# Shaping a minibinder against a DNA polymerase III delta domain protein

The target is a DNA polymerase III delta N-terminal domain-containing protein from Candidatus Roizmanbacteria. The sequence used may represent just one domain.

Target sequence: MIPLLLISKEKKLINKNVSGLKVGKLFFEIIPITKEFSIEDIKNLKNETKIFNPKIRIYYLENFHNSSIPAQNSFLKLLEEPPSNVQFILTTDNKNNLLPTIISRVKIIRLIEKQSKEVVEQFIAPEINGVINHITTKIPLTLFKITDKDSAKNILLQLINFFRDKIDSDKKATIILREILRLNSLLENNNLNPQLTVDQGLIFVWKIYKMN

Starting binder sequence: SRVEKEIEEIIERLGIDLELKDLLRFLESVDISPEEALKEIKKARSEEEFMDLIWEFSEKGIEEQIRRNQ

Folding the sequences together gives this model.
């Protein structure tokens, strides 16, 4: 499948379009081990994508301009000849921050405000900040009604993003992030019940914040 | 049922803002009967102890699903 490059400065537009693209497919966000994508991250991605899967797998690399030049170069062959049933989705706020060789191997999709208005109305996701504030007053049991794997992955990714931003200022965020990453892997690799997986994640957040 | 009524009374006594139907749906998802759950739930003396039990039920359910899917 032809790799996609989504160009926008607005994360909301990117998230809306990605949510539409992943319906009925497996979705994996690739998170760099450090602050930027490295050769090691690309090597791990190559090894993971070699494993055959009959379902279409989306590999999502957010803000790929945050990558080393060696990492971009190491990715070229994979972008040119993606494995069967593999869809790469890259994002950036400015294509000029990527090597021209990357640009030549992707389909460029520029997200504009008019398109995003129509797409934004199609799905409404609870804001994670509101969820975290809510946990102090209500047990998070079945807080989200989850009917499919993709919805569960979306909630877990929102949790991952929220707690990654907190890791330097809140020691509890590291503990929570580790558990949410474990659940994300189990949902993906062990076909866990989507509702149970989300409930487990929210119960764990509640438990860690209630503990001293 | 009598078991479900007793569980609901415990929820109310502990001041937990949780509907019985949501708890029963959760118990079904982790393959735990209301009777089995009641044995542990009646020991809870606070919302925190109740949620610790819910956490344990959730972990048990996940471990069971991993085992079945291997």
């Amino acid at each position: 499948m032809i790799p996609l490059l989504l160009i926008s400065k607005e994360k909301k537009l990117i998230n809306k379009n990605v949510s539409g693209l992943k319906v009925g497919k497996l979705f994996f966000e690739i998170i760099p081990i450090t602050k930027e994508f490295s050769i090691e991250d690309i090597k791990n991605l190559k090894n993971e994508t070699k494993i055959f899967n009959p379902k279409i797998r989306i590999y999502y690399l957010e803000n790929f301009h945050n990558s080393s030049i060696p990492a971009q170069n190491s990715f070229l062959k994979l972008l040119e000849e993606p494995p069967s049933n593999v869809q790469f989705i890259l994002t950036t706020d400015n294509k000029n921050n990527l090597l021209p060789t990357i640009i030549s191997r992707v389909k460029i999709i520029r997200l504009i405000e008019k398109q995003s208005k129509e797409v934004v109305e199609q799905f409404i996701a609870p804001e994670i900040n509101g969820v975290i504030n809510h946990i102090t007053t209500k047990i998070p049991l079945t807080l989200f009604k989850i009917t499919d794997k993709d919805s569960a992955k979306n909630i877990l990714l929102q949790l991952i993003n929220f707690f990654r931003d907190k890791i330097d200022s809140d020691k509890k965020a590291t503990i929570i992030l580790r558990e949410i990453l474990r659940l994300n892997s189990l949902l993906e690799n062990n076909n866990l019940n989507p509702q149970l997986t989300v409930d487990q994640g929210l119960i764990f957040v509640w438990k860690i914040y209630k503990m001293n | 049922s009598r078991v479900e009524k007793e569980i609901e009374e415990i929820i109310e006594r502990l001041g937990i803002d949780l509907e019985l139907k949501d708890l029963l749906r959760f118990l079904e998802s982790v393959d735990i009967s209301p009777e089995e759950a009641l044995k542990e739930i009646k020991k809870a003396r606070s919302e925190e102890e109740f949620m610790d039990l819910i956490w344990e039920f959730s972990e048990k359910g996940i471990e069971e699903q991993i085992r079945r899917n291997q």

The target site combines a loop bearing Ile139 and Leu141 with a helical surface bearing Leu196, Gln200, Ile203, Phe204 and Trp206. Arg182, Lys207, Lys210 and an asparagine-rich loop border this largely hydrophobic patch. The 70-residue binder meets it with helix 4, helix 2 and a loop. Throughout, residues numbered above 100 belong to the target and the rest to the binder.

All structures and outcomes here come from computational prediction, not measurement. Each mutant is built on and compared with the reference, the best design so far.

## Helices 2 and 4 on the hydrophobic patch

Q: How do F26V and D52R affect the starting design?

A: The mutant ranks lower. On helix 2, Phe26 rests against Leu141 and Ile203, whereas the shorter valine only grazes Asp199. On helix 4, arginine forfeits Asp52's salt bridge to Lys207. Either loss could outweigh a new bridge between Arg25 and Asp199.

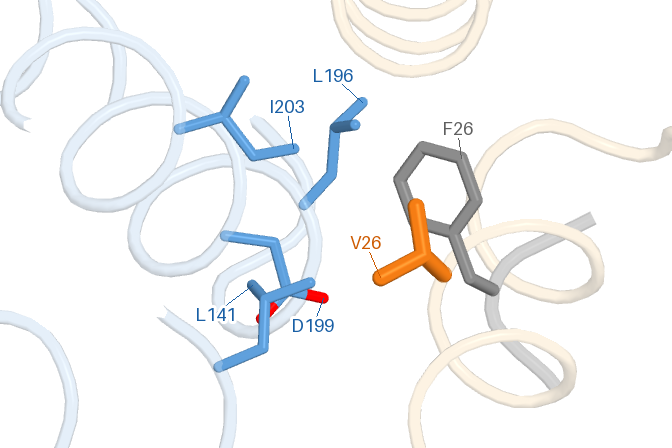
F26V near target Leu141, Asp199 and Ile203, with the old side chain gray, the new one orange and target residues blue. These views use one predicted model apiece and draw its polar contacts as dashes; the text follows the consensus of the predictions, so the two can differ.

Q: What happens with E48Q, M51Y and I62Y, all on helix 4?

A: This combination ranks lower. Gln48 hardly reaches the target, Tyr51 keeps methionine's partners Ile139 and Trp206, and Tyr62 adds Leu183 and Thr197 to its neighbours. However, Val30 loses Leu196 and the Asp52–Lys207 bridge breaks, suggesting that the bulky rings shift the fit.

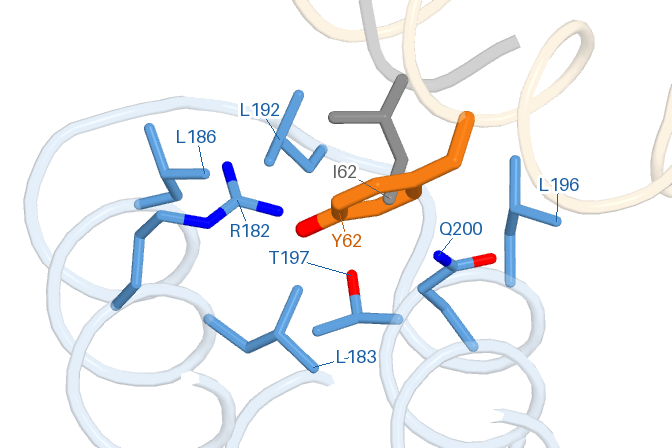
I62Y among target Leu183, Leu192, Leu196, Thr197 and Gln200.

Q: Where does a mutant with D22F, F26E and M51V land?

A: It ranks lower, and its placement on the target is too uncertain to read contacts from. Putting a charge where Phe26 meets Leu141 and Ile203 is a plausible cause, though the other swaps may contribute.

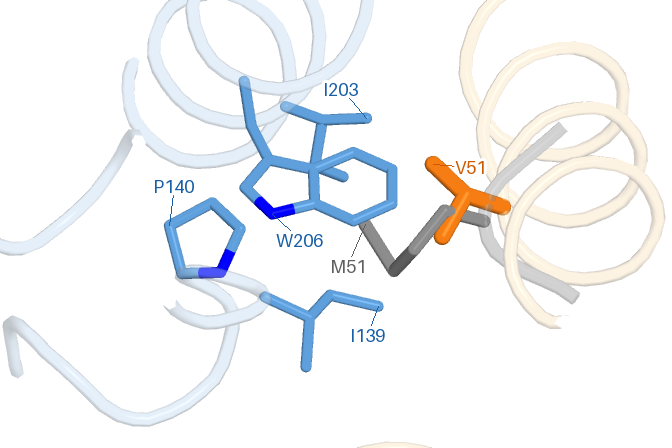
M51V with target Ile139, Pro140, Ile203 and Trp206.

Q: What follows from V30F, I54N and E59D?

A: The design ranks far lower, again without a reliable binding position. In the reference, Val30 touches Leu196, Ile54 lies near Leu141 and Ile203, and Glu59 bonds with Arg182 and Gln200. Added bulk, a polar group near hydrophobic residues and a shortened acid could each disturb this arrangement.

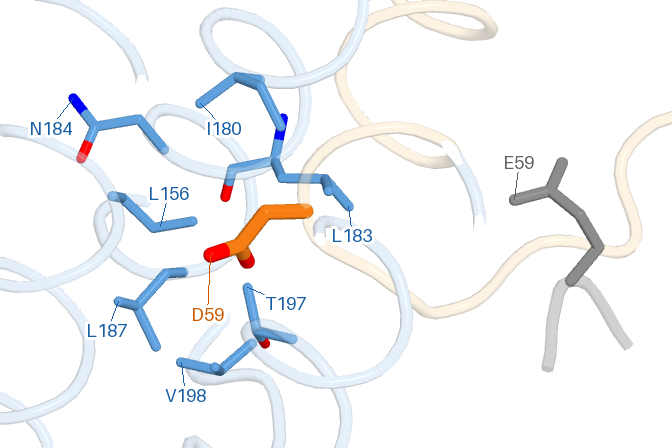
E59D, with the mutant laid onto the earlier design's pose, and target residues including Ile180, Leu183 and Thr197.

## The Ile139 loop and the surface around Gln200

Q: Do I16T and G61S change the ranking?

A: It stays about level, and the reference is kept. In the binder's loop, threonine meets Ile139 as isoleucine does, while Ser61, like glycine, only brushes Leu196. The Asp17–Lys138 salt bridge and the Val30–Leu196 contact disappear at no evident net cost.

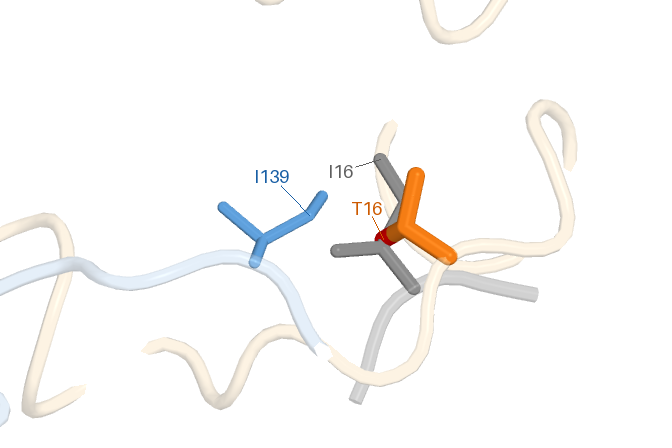
I16T beside target Ile139.

Q: What does S58F do by itself?

A: It ranks lower. Ser58, midway along helix 4, hydrogen-bonds to Gln200. Phenylalanine trades that bond for contact with Leu141, Leu196, Asp199, Gln200 and Ile203, while Val30 loses Leu196. Despite touching more of the target, the ring may be too large for close seating.

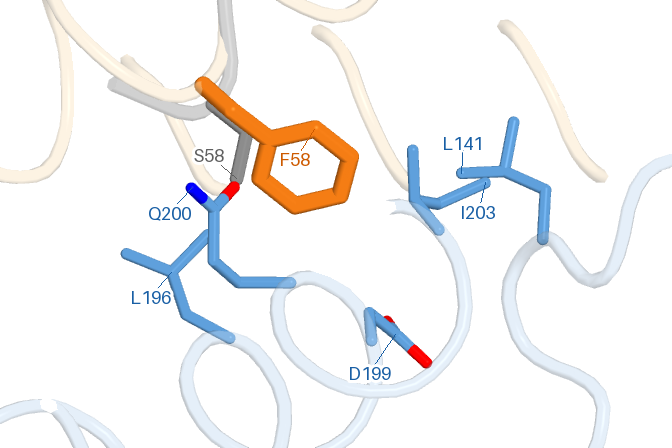
S58F among target Leu141, Leu196, Asp199, Gln200 and Ile203.

Q: How do E59I and G61N fare?

A: The pair ranks lower. Isoleucine cannot reproduce Glu59's salt bridge to Arg182 or its hydrogen bond to Gln200. Asn61 settles against Leu196, which Val30 no longer holds. The lost polar bonds probably matter more than relief from the like charge of nearby Glu179.

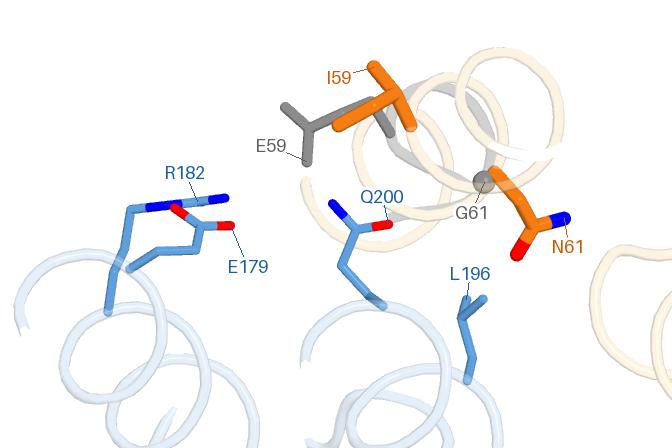
E59I and G61N with target Glu179, Arg182, Leu196 and Gln200.

## Along helix 4

Q: What is the effect of E47M?

A: The mutant ranks about the same and is not carried forward. Methionine lies against Ile139 and Trp206, which glutamate only skims, and Ile54 gains Ile203. The Asp17–Lys138 bridge is lost. Extra hydrophobic contact here brings no clear predicted benefit.

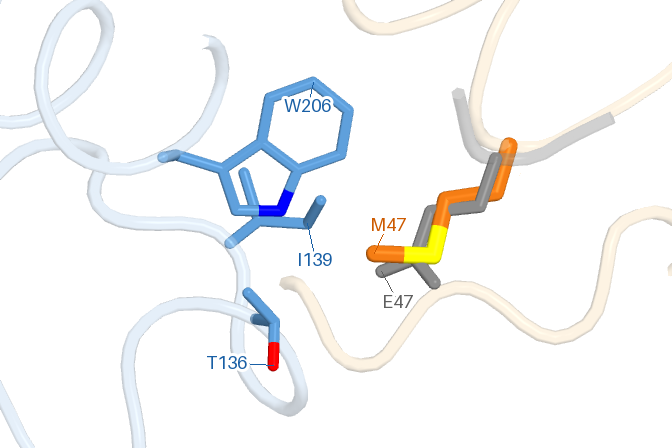
E47M near target Thr136, Ile139 and Trp206.

Q: How does the design respond to D52E and W55F?

A: It ranks higher and becomes the reference. Glu52 keeps the salt bridge to Lys207, and Phe55 keeps tryptophan's partners Gln200, Ile203, Phe204 and Lys207. Asp17's bridge is lost, so the contacts do not explain the gain. A longer acid or smaller ring may simply fit more comfortably.

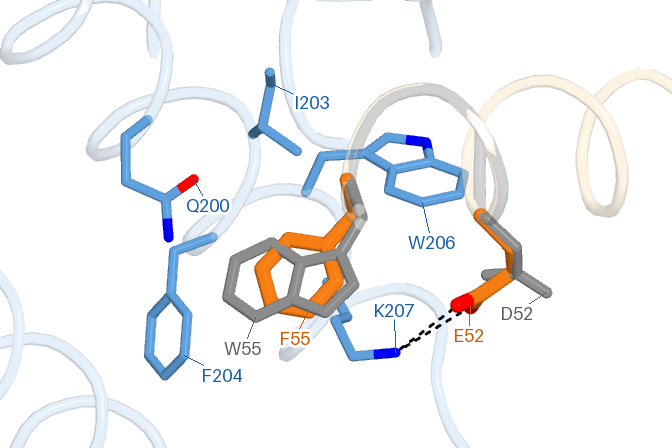
W55F and D52E, with the old binder laid onto the new pose, near target Gln200, Ile203, Phe204 and Lys207.

Q: What comes of M51L and Q65H?

A: Together they rank lower. Leucine retains Ile139 and Trp206, and histidine retains Leu192. However, His65 hydrogen-bonds to the backbone of Asn190 instead of Asn193, and Asn69 loses its own bond to Asn190. Histidine may be displacing a useful neighbour.

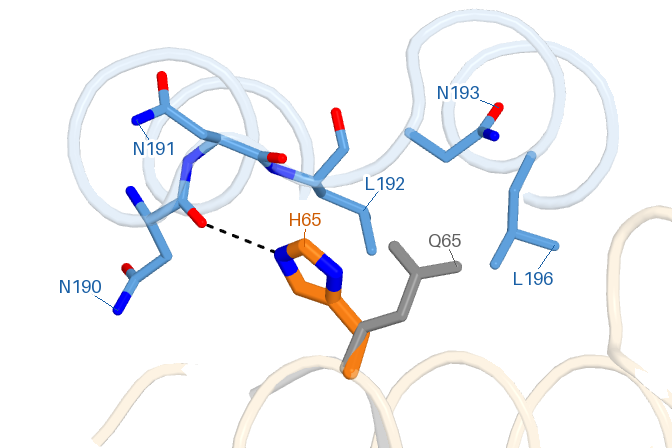
Q65H beside target Asn190, Asn191, Leu192 and Asn193.

Q: Where do E19P, S58G and I66V place the design?

A: It ranks far higher, and all three swaps enter the reference. Gly58 gives up serine's hydrogen bond to Gln200, and Val66 touches Asn190 where isoleucine touches Leu186. Elsewhere, Phe26 gains Leu196, Met51 gains Ile203, and the backbone of Phe55 hydrogen-bonds to Gln200.

Smaller side chains may let the helices sit closer, consistent with the S58F result. Pro19 makes no lasting target contact but could stiffen the binder's loop. No single swap can be given the credit.

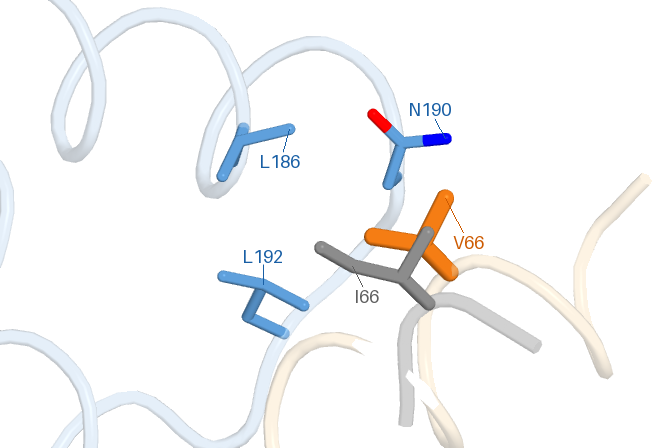
I66V near target Leu186, Asn190 and Leu192.

## The polar rim

Q: How do R25F and E47A compare with this reference?

A: They rank lower. In the reference, Arg25 on helix 2 hydrogen-bonds to Thr142 and pairs with Asp199, while Glu47 now lies against Ile139 and Trp206 and pairs with Lys210. Phenylalanine keeps contact with Thr142 and Gln195 but makes neither polar bond, and alanine scarcely reaches Trp206. New bonds from Asp17 and Asp22 apparently fail to compensate.

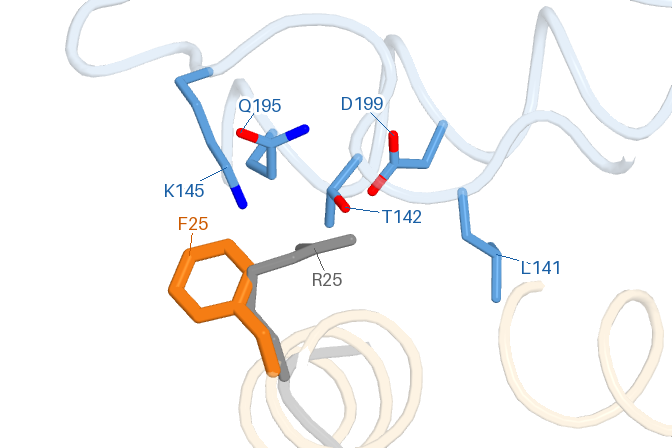
R25F with target Thr142, Lys145, Gln195 and Asp199.

Q: What do E47D and E48K do?

A: The mutant ranks lower. Asp47 preserves the Lys210 bridge but loses Ile139 and Trp206, presumably because it is shorter. Lys48 gives up glutamate's contact with Met211 and brings a positive charge near Lys210, which may also count against it.

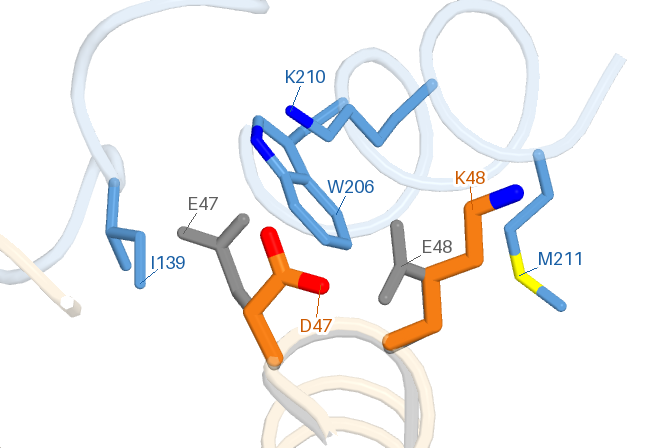
E47D and E48K near target Ile139, Trp206, Lys210 and Met211.

Q: What is the result of K5R, L18V and R25G?

A: These swaps rank lower. Position 5 on helix 1 makes no stable target contact either way, and Val18 retains Ile139 and Leu141. Gly25 loses arginine's contacts with Thr142, Gln195 and Asp199 and may loosen helix 2, making it the likeliest cause. Phe55 also loses Lys207.

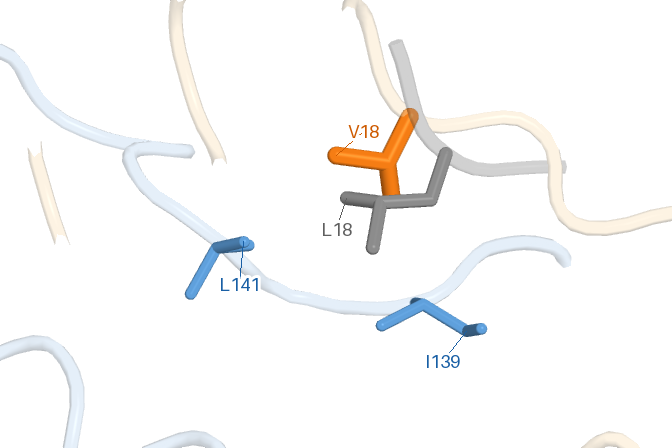
L18V beside target Ile139 and Leu141.

Q: How does N69S fare alone?

A: It ranks higher and is kept. At the tip of helix 4, serine still touches Asn190, but its hydrogen bond goes to the backbone of Asn191 instead of Asn190. Asp17 also regains contact with Lys138. The shorter side chain may suit this target loop's geometry better.

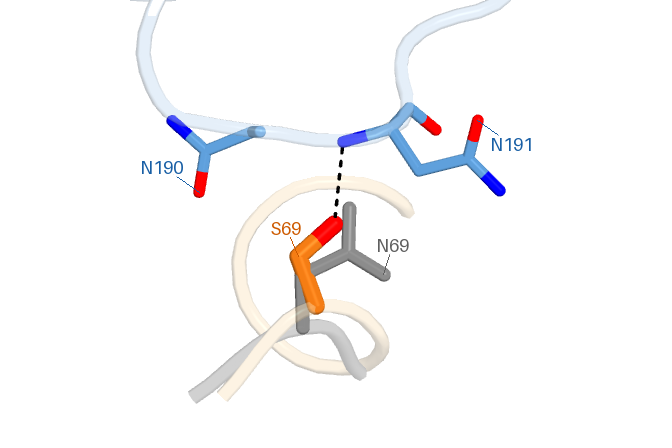
N69S beside target Asn190 and Asn191.

## What this target wants from a binder

The best design carries E19P, D52E, W55F, S58G, I66V and N69S. It ranks far higher than the start, and its interface is predicted with confidence.

Final binder sequence: SRVEKEIEEIIERLGIDLPLKDLLRFLESVDISPEEALKEIKKARSEEEFMELIFEFGEKGIEEQVRRSQ

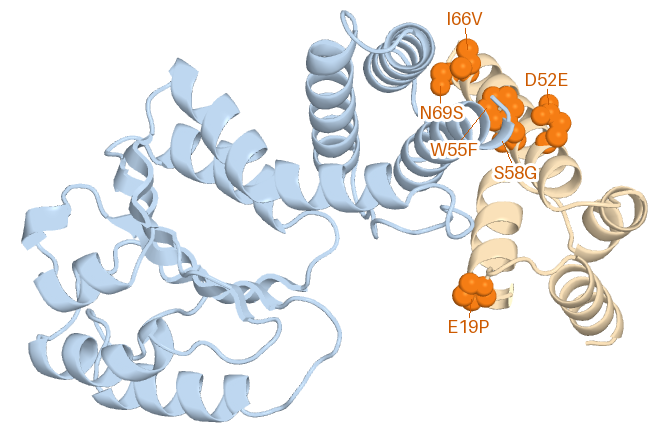
The final complex, with the target pale blue, the binder pale orange and side chains that differ from the start as orange spheres.

The predictions favor a hydrophobic centre of moderate bulk: Phe26 against Leu141, Leu196 and Ile203, Met51 against Ile139 and Trp206, Phe55 against Ile203 and Phe204, and Val30 and Ile62 against Leu196. Ile16 and Leu18 cover the Ile139 loop. Small residues at 58 and 66 are favored in combination with Pro19.

Around that centre, they favor complementary charges: Arg25 for Asp199, Glu52 for Lys207 and Glu59 for Arg182. Glu47 pairs with Lys210, although methionine does about as well there in the starting design. Gln65 and Ser69 supply hydrogen bonds to the target's loop backbone.

The clearest thing to avoid is a large ring at 58. Evidence from combined swaps also argues against tyrosines at 51 and 62, a small or charged residue at 26, and removal of the salt bridges at 25, 52 and 59.